A nanobody and its mutants against a TfoX N-terminal domain-containing protein

A loop glutamate, met by a tyrosine and two arginines of the binder, is the most distinctive residue of this site. It belongs to the target, a TfoX N-terminal domain-containing protein from Actinomycetota, and the binder is a 116-residue nanobody. All structures and binding effects here are computed estimates that only experiments could confirm.

Target sequence: MAYDLDLAERVRELVGGADERRMFGGLAFLVNGHMAVCVSGQGGLMVRVPAEETGALIGREHVEPMVMSGREVRGWIRVSTAGVSDTRRLRSWVDRGIAYARSLHPK

Starting nanobody: QLQLVESGGGLVQAGGSLRLSCTASGSVYAGGWFRQGPGKEREFVAYILVRVGTTYYADSVKGRFTISRDNAKNTLYLQMNSLKSEDTAVYYCAARSKPNAESRVWGKGTRVTVSS

Predicted complex (target, then binder):
């Protein structure tokens, strides 16, 4: 399972001390016991969001709903590599995933 | 390289219906419709995840517009009912052939004019 090592380091610096696990075909960063973001083995960043926000987010150029095994994974979006190319954009997406994960009941 | 051709635009009276088609040169992973009205930014209208069938709509069109697909023809449709003057716009088809495509591919657009 391969994932973008440079993107993983950039995310690691932004999340700060989160647990990391290989899952979703990439490297997941866990906050509050929940996956917050995942550096995809297929490129880009998967971000956990409230499921009701997906419709508002797919209007953005670099965003798609997340699909695995032929099914939508509710509460997740994919942001392409271009969508996280600069630090400001990456931070914005990482912070979104962290904030949602922190809002959930601790595991 | 995926190519998209829209058709079905035209002039229609308020309250009327129109169906737009978007034919792709190959398989579509996800795609939909965006529109740009006079003097406005391009806005999201409807989107579909082709294989799973999940659909998304802008609030302004919910209940009036329906997105669908015909996988055998690599075609997306937008059925527009109960049209209003504010639906007047150039409608663009946009799609991706795979999940991590860097950008959507865009058609040239088809004009819809809703007269009162």

Numbering runs sequentially along each chain and follows no antibody scheme. The glutamate is target E64, and its partners are binder Y47, R96 and R104. Nearby, target I58 and P65 offer nonpolar surface, and target E72 adds another negative charge. Each mutant is made from, and compared with, the best design so far, which we call the parent.

We begin with Y47->R, and predicted affinity for the target worsens sharply. In the parent, the tyrosine rests against target I58 and E64 and hydrogen bonds to E64. Arginine might seem a natural partner for a glutamate, but it lacks the broad ring that covers the isoleucine. The mutant cannot be placed reliably on the target, so lost packing is only a likely cause.

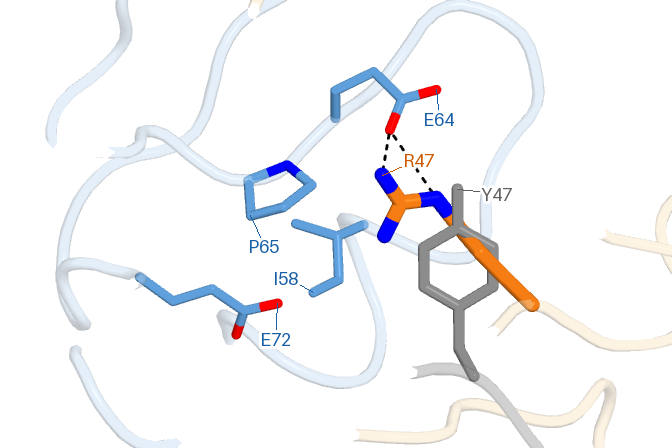
Y47->R, with the old side chain in gray, the new one in orange, and target I58, E64, P65 and E72 in blue. The close-ups each come from a single predicted structure, whose polar contacts are dashed; the text counts only contacts that most of the models share.

With L49->D applied, binding is expected to be greatly reduced. The leucine lies against target P65, whereas the mutant yields no trustworthy complex. A proline ring offers a carboxylate nothing in return for the water it must shed, which probably makes aspartate costly here.

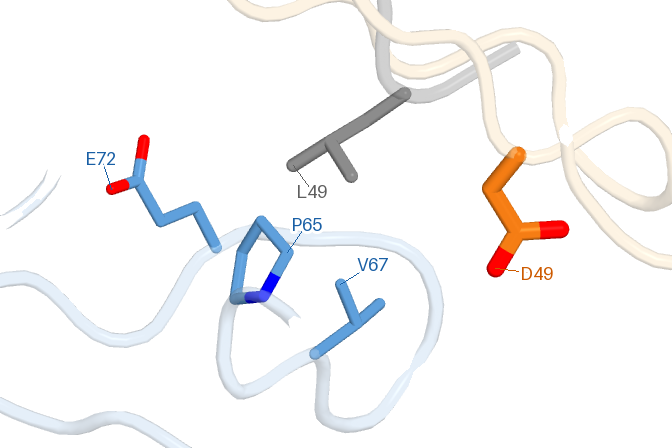
L49->D beside target P65, V67 and E72.

The next change is R104->F, and the binder's modelled hold becomes much looser. The arginine forms a salt bridge with target E64 and hydrogen bonds to the backbone of target I58, R60 and V63. A phenylalanine side chain can do neither, which may be why no convincing bound arrangement emerges.

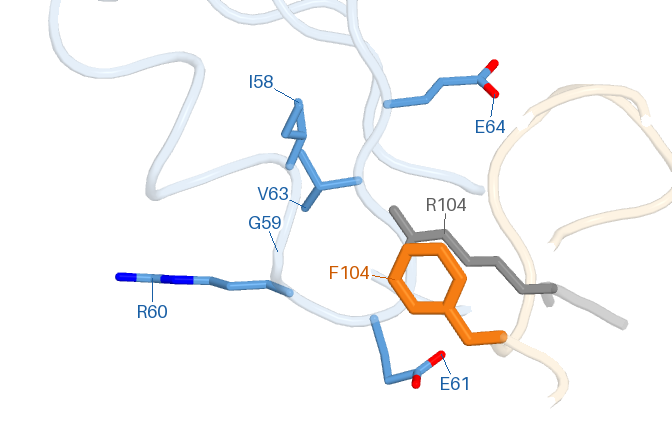
R104->F among target I58, R60, V63 and E64.

If we introduce R104->N, we see far looser predicted binding, and the nanobody's position is again uncertain. Asparagine can donate hydrogen bonds, but it is neutral and much shorter than arginine. It presumably cannot span both the target's loop backbone and E64.

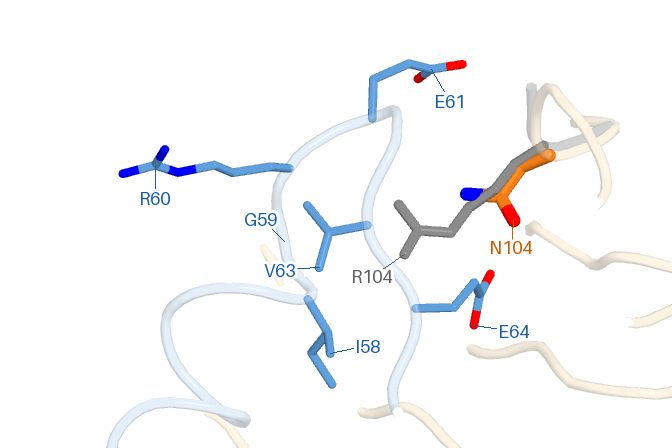
R104->N laid onto the parent's pose, with target I58, R60, V63 and E64.

Following L49->I, computed affinity stays about level with the parent's. Isoleucine keeps the contact with target P65 and also reaches V67. This nonpolar patch seems to accept either branched hydrocarbon, but the added contact brings no clear benefit, so leucine stays.

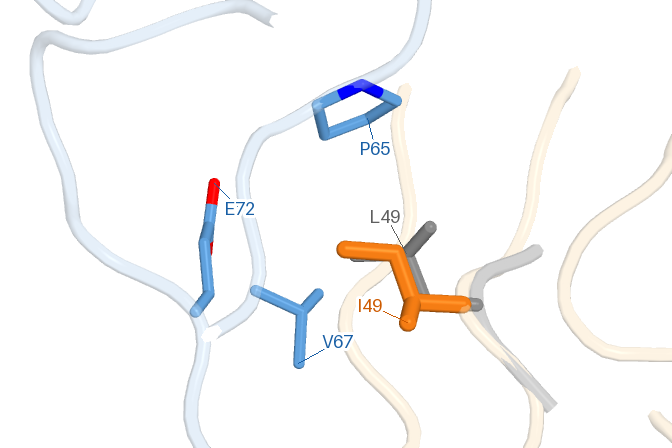
L49->I beside target P65, V67 and E72.

For R104->Y, the prediction is a loss of affinity. Tyrosine keeps a hydrogen bond to the backbone of target I58, but gives up those to R60 and V63 and the salt bridge with E64. Binder Y47 also loses its hold on E64, while gaining contact with target P65. A lone hydroxyl apparently replaces only part of what arginine's charged head provides.

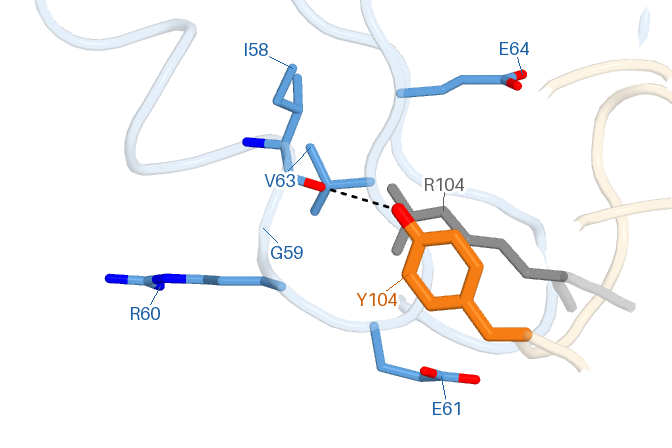
R104->Y among target I58, R60, V63 and E64.

Next comes R96->K, and predicted affinity is maintained. Like the arginine, lysine lies against target E64 and forms a salt bridge with it. The two long, positive side chains look interchangeable here, and the parent is unchanged.

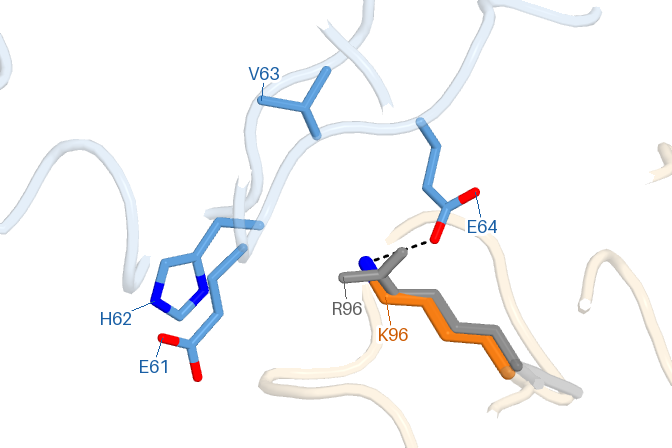
R96->K near target E61, H62, V63 and E64.

With S103->D in place, binding is expected to remain about the same. The serine only grazes target E61, while aspartate hydrogen bonds to target H62 and S80. Elsewhere, binder Y47 and Y56 gain packing, V52 and N100 lose some, and E102 loses its backbone hydrogen bond to target H62. The gains and losses may cancel, and the mutation is not kept.

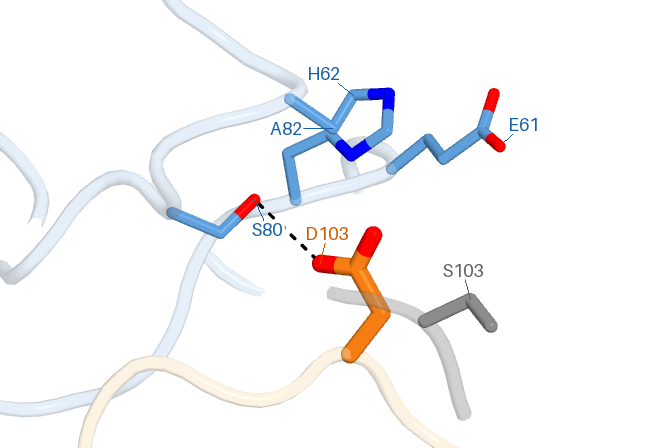
S103->D near target E61, H62, S80 and A82.

The change Y56->T leaves the modelled hold on the target far looser. The tyrosine lies across target T54, I58 and P65 and hydrogen bonds to E72. Threonine also carries a hydroxyl, but is probably too short to do either job. No dependable structure of the mutant complex is available to check this.

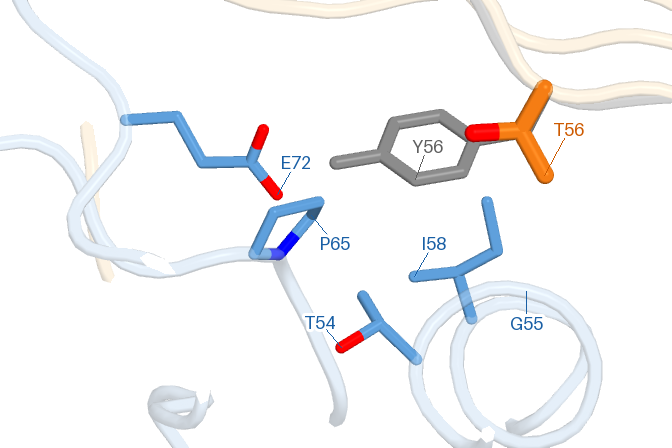
Y56->T laid onto the parent's pose, with target T54, I58, P65 and E72.

If we make L49->R, predicted binding weakens greatly, with no well-defined placement on the target. Arginine could in principle pair with nearby target E72, but it replaces the leucine that covers P65. Since both charges fare badly here and isoleucine is tolerated, the position appears to need nonpolar packing.

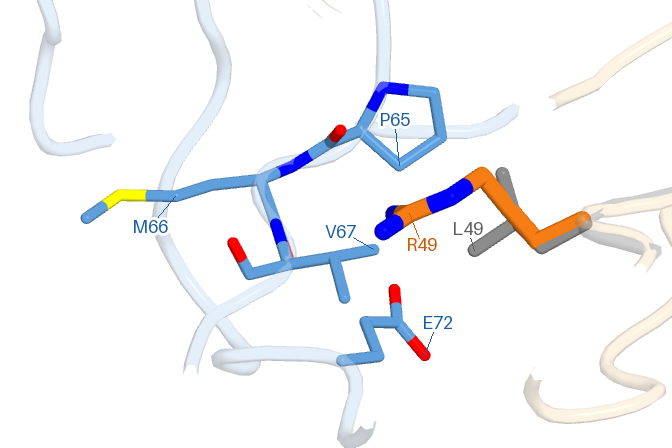
L49->R laid onto the parent's pose, with target P65, M66, V67 and E72.

After T54->S in the binder, computed affinity increases over the parent's. The threonine hardly meets target E72, whereas serine hydrogen bonds to it, perhaps because losing the methyl group lets the hydroxyl turn toward the carboxylate. Binder V52 also shifts from target G70 to V67, and binder R104 adds a backbone hydrogen bond to target E61. This mutant becomes the parent.

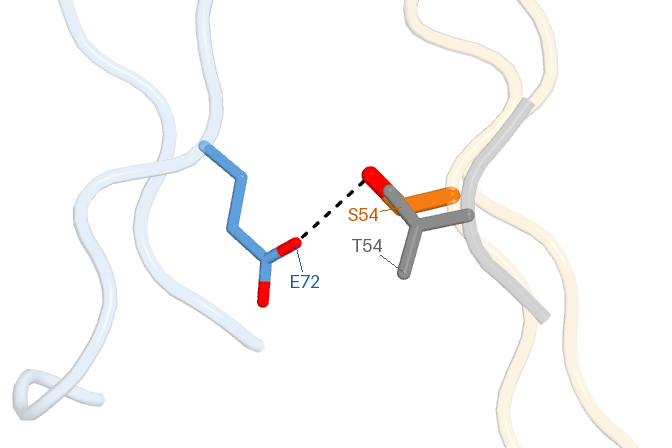
Binder T54->S beside target E72.

For V52->R, the predicted outcome is a large loss of affinity. The valine sits against target V67, but arginine lands against target R71, bringing two positive charges together. Binder S54 loses its hydrogen bond to target E72, and binder R96 and R104 lose theirs to target E61. Repulsion plausibly unsettles the interface, despite a new contact between binder F44 and target G59.

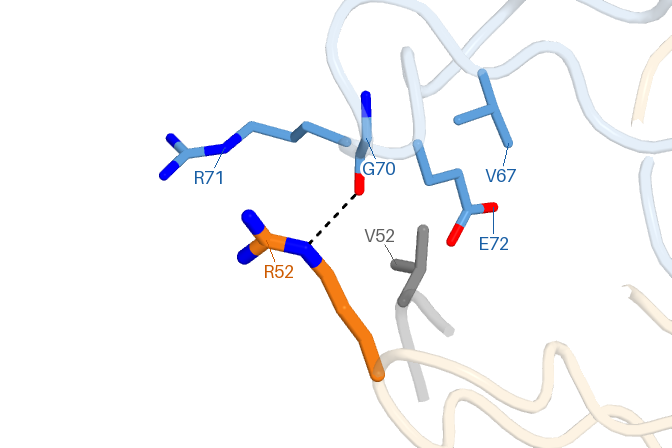
V52->R near target V67, G70, R71 and E72.

We turn to N100->R, and predicted affinity holds steady. In the current parent, the asparagine only brushes target Q42, G43 and R78. Arginine hydrogen bonds to Q42 and lies against both Q42 and the like-charged R78, while binder R104 loses its salt bridge with target E64. These costs may offset the new contacts, and asparagine is retained.

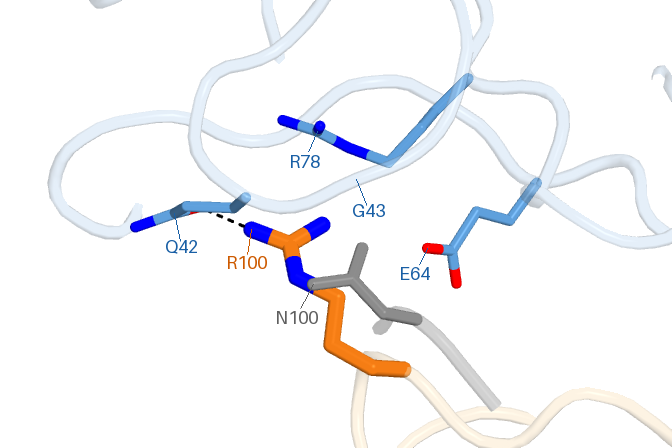
N100->R near target Q42, G43, E64 and R78.

With R96->V applied, binding is expected to be enhanced. Valine still touches target E64, but gives up the salt bridge with it and a hydrogen bond to the backbone of target E61. Meanwhile, binder Y29 gains hydrogen bonds to the backbone of target P65 and V67, and binder A30 meets P65. The smaller side chain may let these residues settle against the target, repaying the loss of a charge pair that lysine preserves. The new parent carries both S54 and V96.

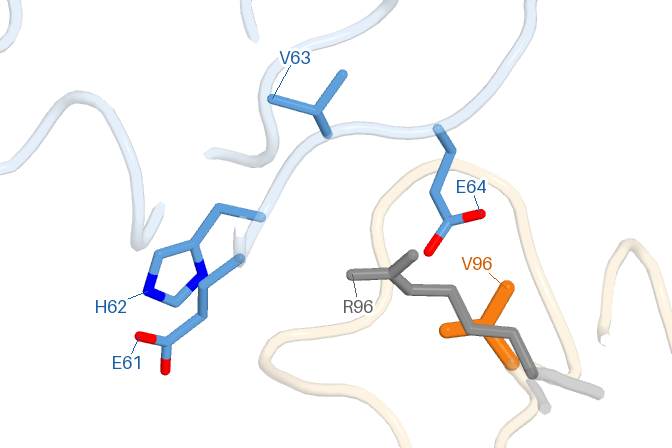
R96->V near target E61, H62, V63 and E64.

The change Y47->F loosens the binder's modelled hold. The parent's tyrosine contacts target I58, E64 and P65 and hydrogen bonds to E64, while phenylalanine keeps only I58. Binder Y29 also loses its hydrogen bonds to the target backbone and its contact with V67. Only a hydroxyl has been removed, so that group seems to help organize the neighboring interface.

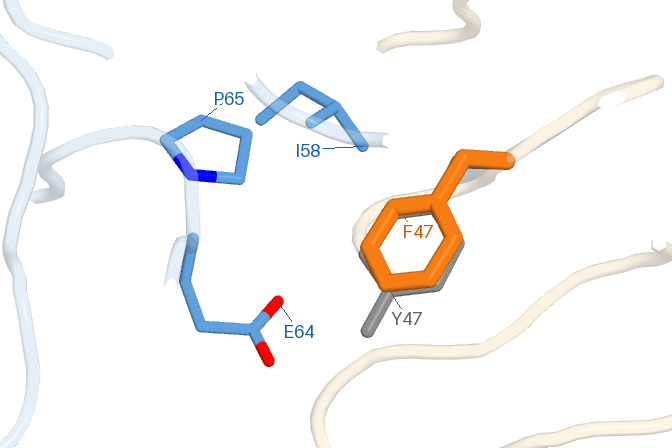
Y47->F beside target I58, E64 and P65.

If we introduce R51->S, we see tighter predicted binding. The arginine has no consistent contact with the target, and serine scarcely reaches target V67, so the contacts do not explain the gain. The mutation joins S54 and V96 in the parent.

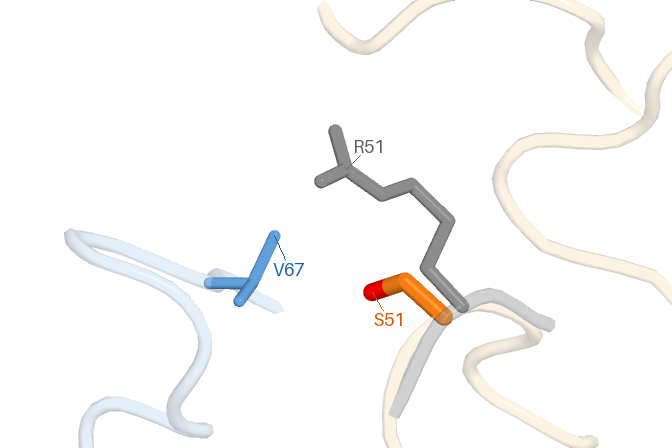
R51->S near target V67.

Following S54->D, computed affinity decreases relative to the parent. Serine donates a hydrogen bond to target E72. Aspartate still touches that glutamate, but replaces the bond with a pair of neighboring negative charges. This probably outweighs the contact that binder V52 gains with target V67.

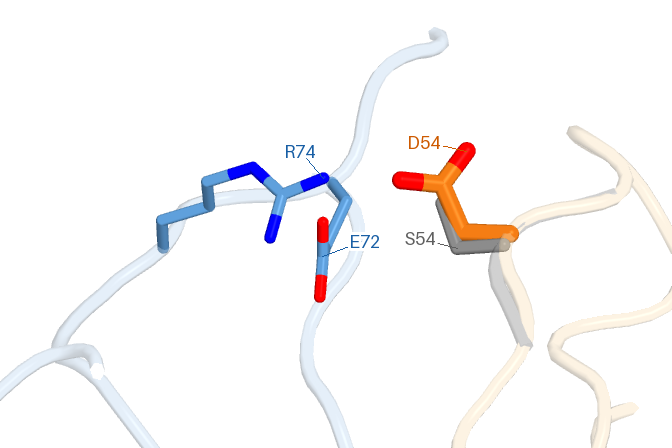
S54->D near target E72 and R74.

For R104->T, the prediction is a large drop in affinity, and no credible complex results. Threonine is short and uncharged, so it is unlikely to reproduce arginine's bonds to the backbone of target I58, R60 and V63, and it cannot form the salt bridge with E64.

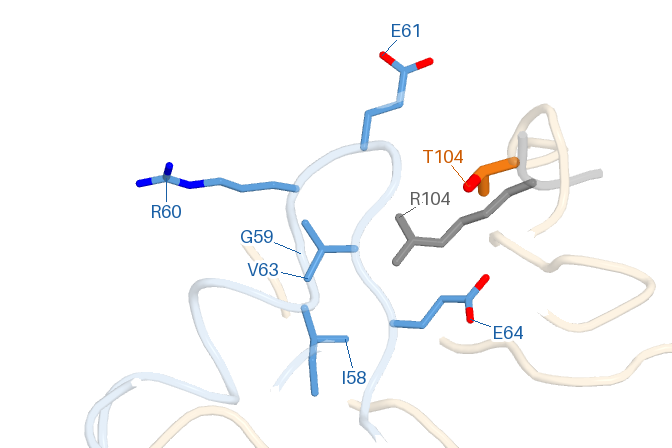
R104->T among target I58, R60, V63 and E64.

We move to L49->M, and predicted affinity worsens. Leucine now contacts target P65, V67 and E72, and methionine trades E72 for M66. Target V67 gains contact with binder V52 but loses it with Y29. Methionine is nonpolar too, so shape may be the issue, with a flexible, unbranched chain fitting less well than leucine or isoleucine. The parent stands.

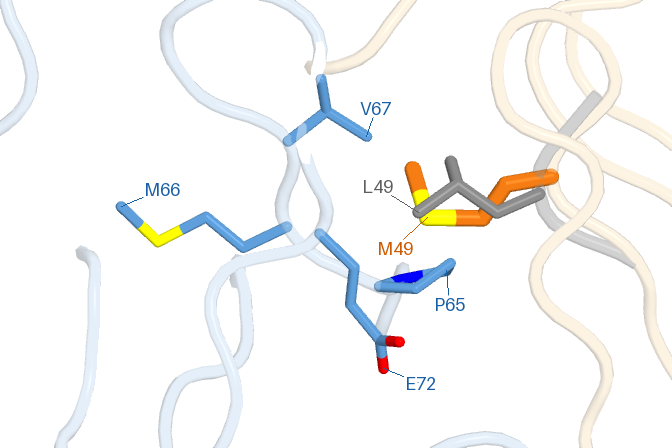
L49->M beside target P65, M66, V67 and E72.

The best design of the series combines R51->S, T54->S and R96->V. It is predicted to bind far better than the starting nanobody, and its interface is modelled with confidence.

Final nanobody: QLQLVESGGGLVQAGGSLRLSCTASGSVYAGGWFRQGPGKEREFVAYILVSVGSTYYADSVKGRFTISRDNAKNTLYLQMNSLKSEDTAVYYCAAVSKPNAESRVWGKGTRVTVSS

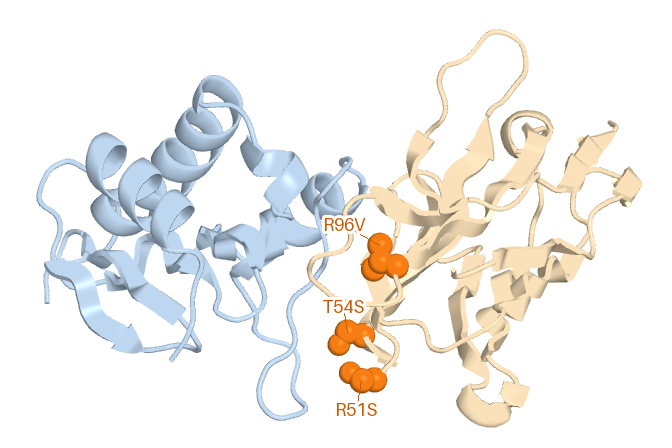
The whole final complex, with the target in pale blue, the binder in pale orange, and binder side chains S51, S54 and V96 as orange spheres.

The predictions favor a binder that grips the target from I58 to E72 with a few well-matched side chains. Binder position 104 needs arginine, which reaches both the loop backbone and target E64, and neither aromatic nor short polar replacements match it. Positions 47 and 56 favor tyrosines, whose rings cover target I58 and P65 while their hydroxyls bond to E64 and E72, respectively. Position 49 favors leucine or isoleucine against target P65 and V67, with methionine poorer and either charge much poorer.

Around this core, the predictions favor small residues on the binder: serine at 54 to bond to target E72, valine at 96, where a second salt bridge to E64 appears dispensable, and serine at 51, for reasons the contacts leave open. Positions 100 and 103 tolerate the charged residues tried, but their new hydrogen bonds bring no net predicted gain. The things to avoid are charge on the nonpolar patch, loss of the tyrosine rings or the Y47 hydroxyl, and like charges facing target R71 or E72 from binder positions 52 and 54.